Substitutions in a minibinder against a putative pterin-4-alpha-carbinolamine dehydratase

The target was a putative pterin-4-alpha-carbinolamine dehydratase: MMRLSETEITEELKKIEGWAIKDNKLHKEFQFDSFNQAFGFMTRAAMEIEKMNHHPEWFNVYNRITVDLTTHDAGGITNNDINLARILNSLV

The starting binder was: SEEEELERLERLFIRLAEEQARRQGVPVTPRLRRIFKRFFDMTIRTNPEYRRMGREELEDLAERLVSEIKEAEQ

Predicted starting complex, target first:
């Protein structure tokens, strides 16, 4: 898995709504109207993440979820990170 | 220790989720166990609010998790 260049990341960010670069990782905060909605999202996300076998940095408090994506073995952001970002957007 | 507490909590949660899977007619497969572990890592492991849950609350959480998985795979 190859680390993306800054130019490649910039182009991909145009295609994944709400994601940005923070501390050299893809970053997005998801906020739902209720814990029940967040729970459903986290359940479906867990299923997709297991399928991909690509693990986000994840933090949940009540109705908010903070996600940071990077590929540790590559030392940066890869296509796997972009793909997971796209998948997570599709679950909202 | 805190690490031992989290390991105990993980084992308990996964056991409860497997019981819920059996009750709800969801086959307990290695894939399902991996999803349970992933969900635990995304929620309980990282969030102190979840760590204060007693057995009954964890059971309710496991029931909801299995119900959501069943619905999503339908």
């Amino acid at each position: 898995m190859m680390r993306l260049s800054e130019t490649e990341i910039t182009e991909e960010l145009k295609k994944i709504e709400g994601w940005a670069i923070k501390d050299n990782k893809l970053h997005k905060e998801f906020q739902f109207d209720s814990f029940n909605q967040a729970f459903g999202f986290m359940t479906r996300a867990a299923m997709e993440i297991e399928k991909m076998n690509h693990h986000p940095e994840w933090f949940n408090v009540y109705n908010r979820i903070t996600v940071d994506l990077t590929t540790h073995d590559a030392g940066g952001i890869t296509n796997n990170d972009i793909n997971l970002a796209r998948i997570l957007n599709s679950l909202v | 220790s805190e690490e031992e507490e989290l390991e105990r909590l993980e084992r308990l949660f996964i056991r409860l989720a497997e019981e819920q899977a059996r009750r709800q007619g969801v086959p307990v497969t290695p894939r399902l166990r991996r999803i349970f572990k992933r969900f635990f890592d995304m929620t309980i492991r990282t969030n102190p609010e979840y760590r204060r849950m007693g057995r009954e609350e964890l059971e309710d959480l496991a029931e909801r998790l299995v119900s959501e998985i069943k619905e999503a795979e339908q």

All structures and binding outcomes described here were predicted by computation, and none was measured.

The first mutant, T43->V in the binder's second helix, scored far above the starting design. Both side chains rested against target M42, but valine has a methyl where threonine has a hydroxyl, which probably suited that nonpolar neighbor better. Nearby, binder F39 gained contact with target A46, while binder M42 lost some packing and its backbone hydrogen bond to target W58. This mutant became the incumbent, the design to beat.

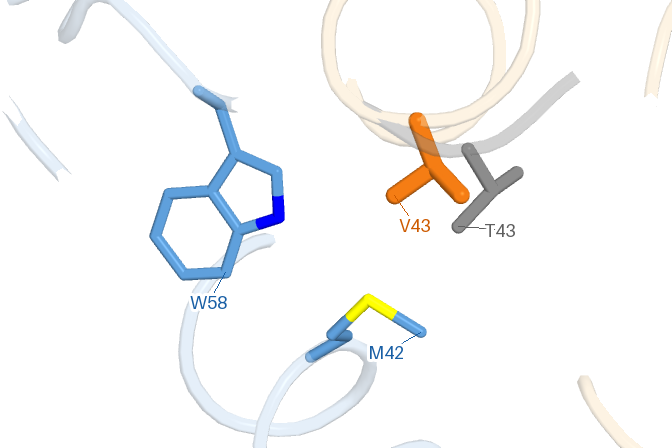
Binder T43->V beside target M42 and W58, with the old side chain in gray, the new one in orange and target residues in blue. These views use one predicted model apiece and draw its polar contacts as dashes; the text follows the consensus of the predictions, so the two can differ.

Combining F39->Y with L65->K was computed to be strongly unfavorable. Binder F39 had packed against target F39, M42, T43 and A46, and binder L65, in the fourth helix, against target F39 and T43. The mutant could not be placed on the target with confidence. Putting a hydroxyl and a charge into this largely nonpolar patch may have been costly, though neither was tested alone.

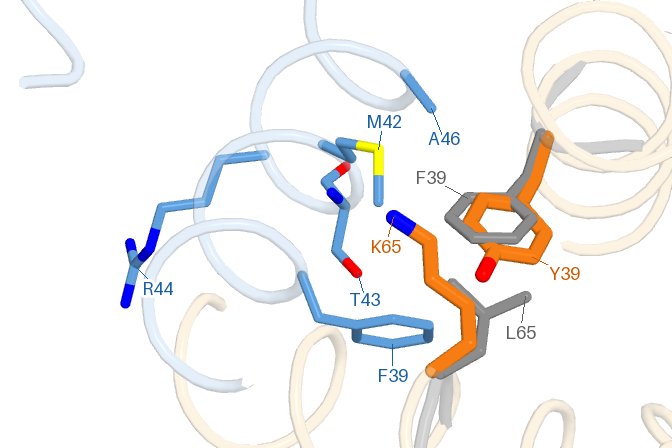
Binder F39->Y and L65->K, laid onto the earlier design's pose, with target F39, M42, T43, R44 and A46.

L65->H ranked worse than the incumbent. Histidine kept both of leucine's contacts and added a hydrogen bond to target T43. That bond apparently did not repay the cost of placing a polar ring where an aliphatic side chain had fitted.

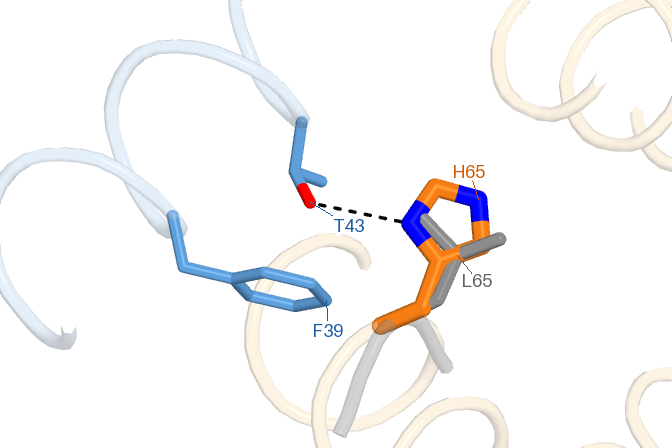
Binder L65->H with target F39 and T43.

The mutant carrying N47->K and R64->L scored far below the incumbent. Binder N47, in the loop after the second helix, had touched target F59 and hydrogen-bonded to the backbone of target N60. Lysine still bonded to N60 but left F59, and binder Y50 lost its own bond to N60. In the fourth helix, leucine kept arginine's contact with target F39 but gave up target F35 and a hydrogen bond to target N36. Either site could have caused the drop.

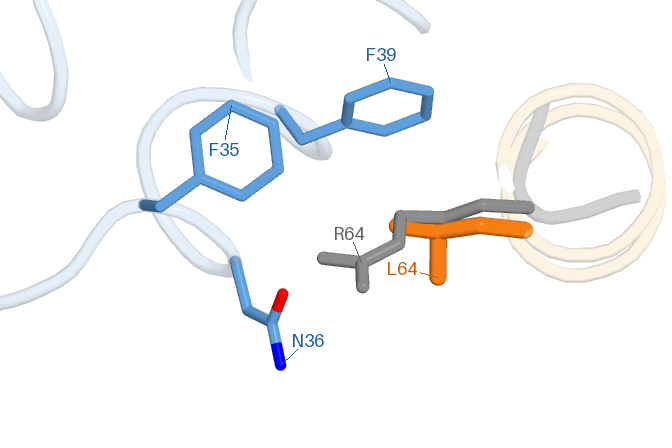
Binder R64->L with target F35, N36 and F39.

R31->H, in the second helix, was computed to be unfavorable. Arginine had formed a salt bridge with target E50, whereas the shorter, mostly neutral histidine only grazed target E50 and K51. Binder R38 picked up a bridge to E50, which seemingly did not compensate.

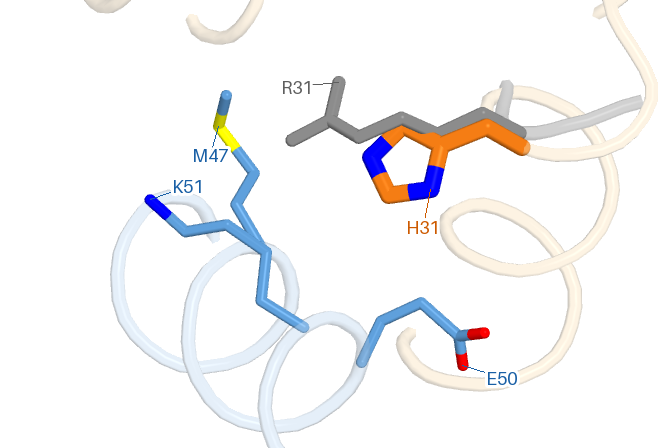
Binder R31->H with target M47, E50 and K51.

Making R31->S and R34->E together ranked far worse. Both arginines had paired with target E50, and neither replacement held a lasting contact with the target. The pair removed two positive charges and introduced a negative one near that glutamate, a plausible reason for the large loss.

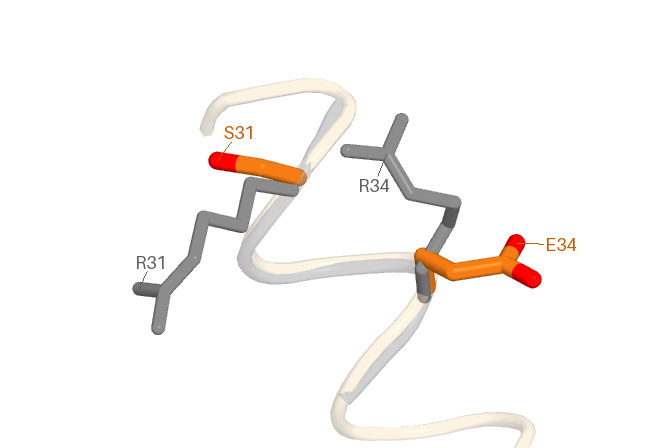
Binder R31->S and R34->E, with the old binder laid onto the new pose and no target residue near enough to draw.

L61->M with R64->M, both in the fourth helix, scored above the incumbent. Binder M61 packed on target F39 as leucine had. Binder M64 retained arginine's contacts with target F35 and F39 without the hydrogen bond to target N36, and the bridge from binder R31 to target E50 also disappeared. Flexible, uncharged methionines may have fitted the aromatic rings better, although the credit could not be divided between them. Both were carried forward in the new incumbent.

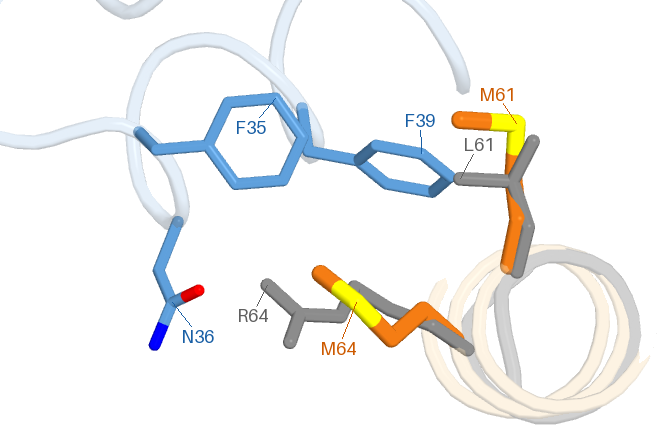
Binder R64->M and L61->M with target F35, N36 and F39.

L65->Y was computed to be highly unfavorable. Where leucine had sat against target F39 and T43, tyrosine left the complex without a reliable predicted arrangement. With no new contacts to inspect, crowding by the larger ring was only a reasonable guess.

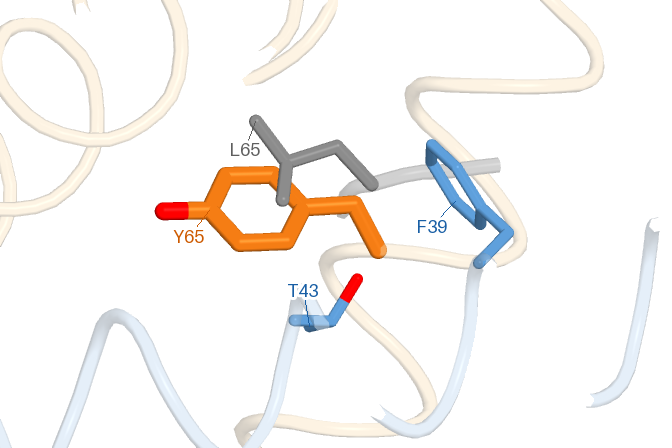
Binder L65->Y with target F39 and T43.

N47->I also fell far below the incumbent. Isoleucine touched target N60, but lost asparagine's contact with target F59 and, having no polar group in its side chain, the bond to the N60 backbone. Together with the earlier lysine mutant, this suggested that the loop needed a compact side chain able to hydrogen-bond to that strand.

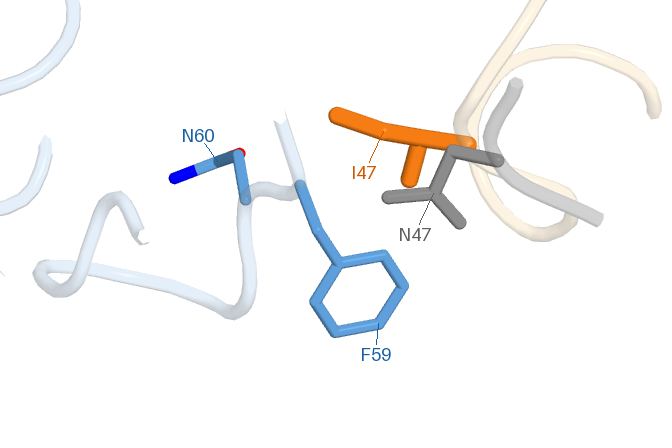
Binder N47->I with target F59 and N60.

Pairing L65->Y with E68->A ranked far worse than the incumbent. Binder E68, a helical turn beyond L65, had lain against target G40 and T43. Again no trustworthy binding geometry emerged. Trimming this neighbor did not rescue the tyrosine, and since tyrosine alone had done similar damage, little could be learned about alanine.

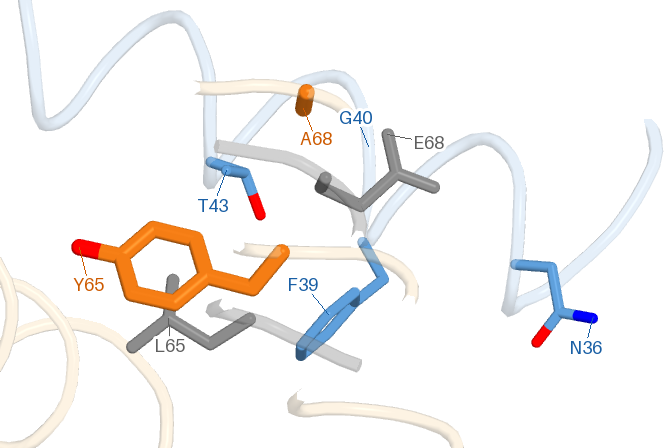
Binder L65->Y and E68->A with target N36, F39, G40 and T43.

The next mutant, M42->V in the second helix, scored below the incumbent. Methionine had spanned target A46 and I49 on a helix, P56 in a loop and W58 on a strand. Valine touched target H55, P56 and W58 but no longer reached the helix, and binder R38 lost its hydrogen bond to H55. The short, branched side chain probably left this hydrophobic site underfilled.

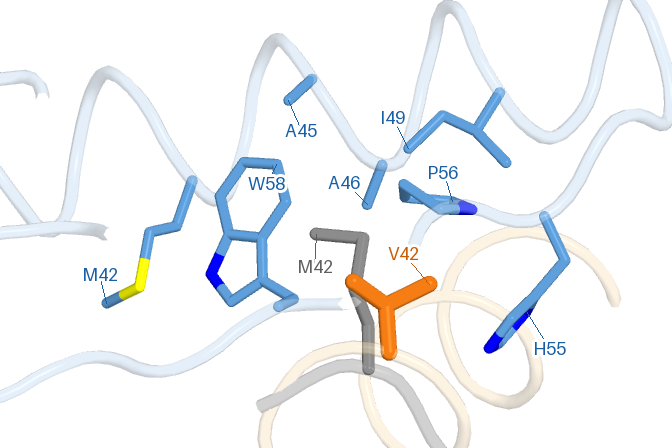
Binder M42->V with target M42, A45, A46, I49, H55, P56 and W58.

R38->H together with M42->V was computed to be strongly unfavorable. Binder R38, also in the second helix, had packed on target A46 and I49 and hydrogen-bonded to target N53 and H55. Histidine kept a bond to H55 but shifted its packing to target E50 and H55, while valine stayed by target P56 and W58. Neither now covered A46 or I49, which may explain why the pair fared worse than valine alone.

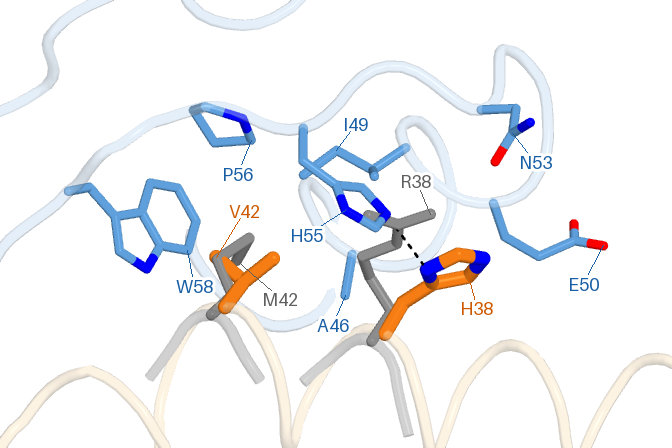
Binder R38->H and M42->V with target A46, I49, E50, N53, H55, P56 and W58.

M64->H ranked about level with the incumbent. Histidine stayed on target F39 and exchanged methionine's contact with target F35 for one with target N36. This position seemed more tolerant of a polar ring than binder position 65, but methionine was kept.

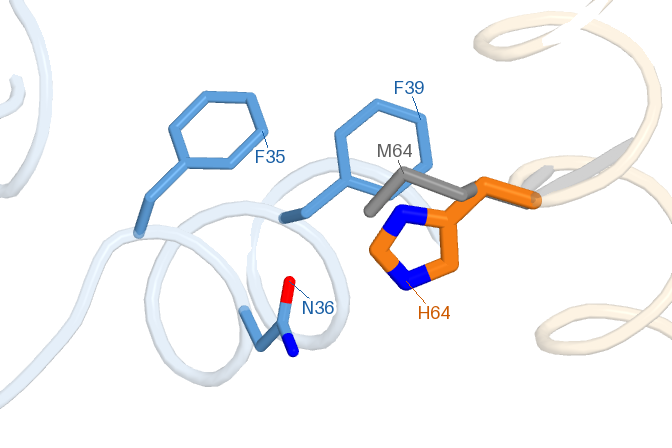
Binder M64->H with target F35, N36 and F39.

With F39->L and V43->M, the binder scored far below the incumbent. Leucine retained phenylalanine's contacts with target F39, M42 and A46 but not target T43. Methionine reached past valine's partner, target M42, to target F35 and F39, while binder M64 lost F35 and binder N47 lost target F59. New salt bridges from binder R38 to target E50 and binder E68 to target R44 did not offset the loss. Shrinking one central side chain and lengthening another may have disturbed the fit, but their effects were not separated.

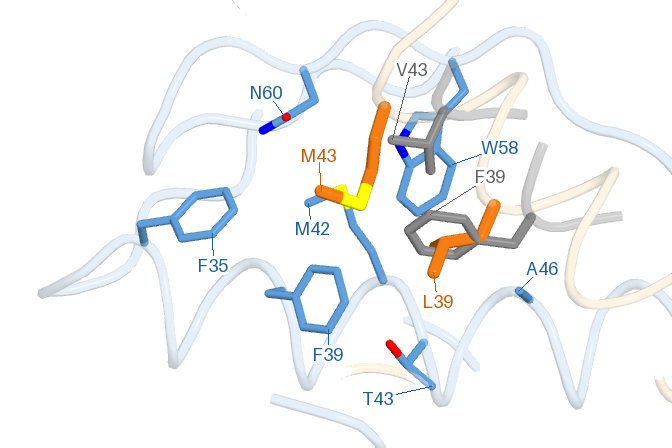
Binder F39->L and V43->M with target F35, F39, M42, T43, A46, W58 and N60.

R38->T was computed to be favorable. Threonine gave up arginine's hydrogen bonds to target N53 and H55, yet kept the packing on target A46 and I49 that histidine had lost, and also touched target E50. Binder R31 regained its salt bridge to E50. Close packing by a small side chain perhaps mattered more here than the polar bonds. This mutant took over as the incumbent.

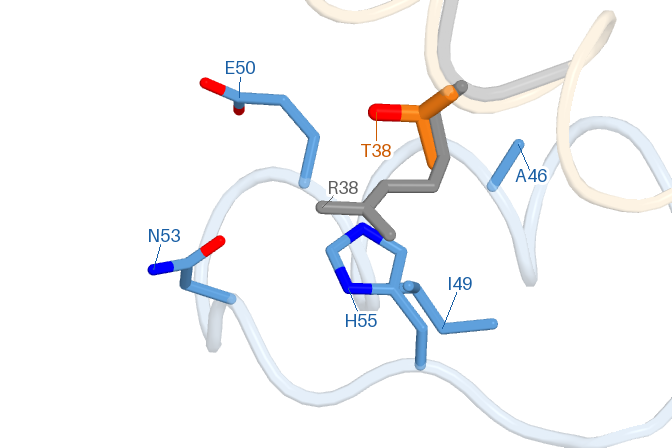
Binder R38->T with target A46, I49, E50, N53 and H55.

M64->Y was essentially neutral in the ranking and was not adopted. Tyrosine left target F35, stayed on target F39 and made a hydrogen bond to target N36. As with histidine, trading F35 for N36 appeared to be an even exchange.

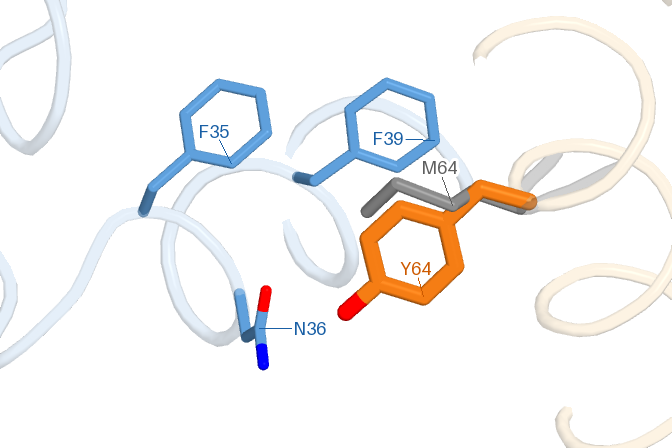
Binder M64->Y with target F35, N36 and F39.

Y50->I with A72->L ranked worse than the incumbent. Binder Y50, in the third helix, had packed on and hydrogen-bonded to target N60, which isoleucine hardly reached. In the fourth helix, alanine had touched target R44 and M47, whereas leucine touched only R44. Binder T46 gained a bond to the backbone of target W58, but binder R31 lost its bridge to target E50. The missing N60 bond and the added bulk at position 72 were both plausible causes.

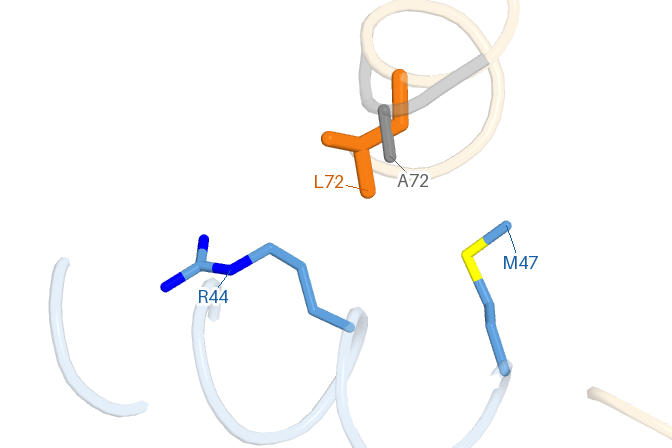
Binder A72->L with target R44 and M47.

The best design carried R38->T, T43->V, L61->M and R64->M, and it ranked far better than the start, with a confidently predicted interface. Its sequence was: SEEEELERLERLFIRLAEEQARRQGVPVTPRLRRIFKTFFDMVIRTNPEYRRMGREELEDMAEMLVSEIKEAEQ

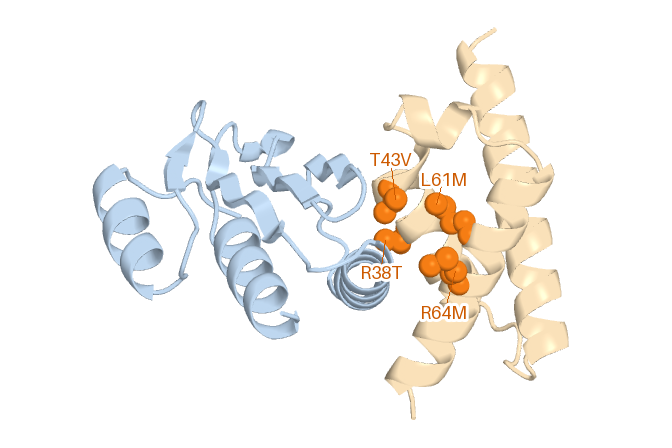
The whole final complex, with the target in pale blue, the binder in pale orange and side chains that differ from the start as orange spheres.

For this target, the predictions favored a closely fitted nonpolar center over target F35, F39, M42, T43, A46 and W58. On the binder, that meant valine at 43, a long methionine at 42, leucine at 65 and, on evidence from paired substitutions only, phenylalanine at 39. Methionines at 61 and 64 helped as a pair, and 64 also accepted histidine or tyrosine. Small threonine at 38 suited target A46 and I49. Around this center, the predictions favored arginines at binder 31 and 34 facing target E50, asparagine at binder 47 bonding to the target N60 backbone and, less certainly, tyrosine at binder 50 beside it. They argued against polar or bulky residues at binder 65, shortening 42, replacing the asparagine at 47 and removing positive charge from 31 and 34. An extra hydrogen bond or salt bridge was not in itself a sign of better predicted binding.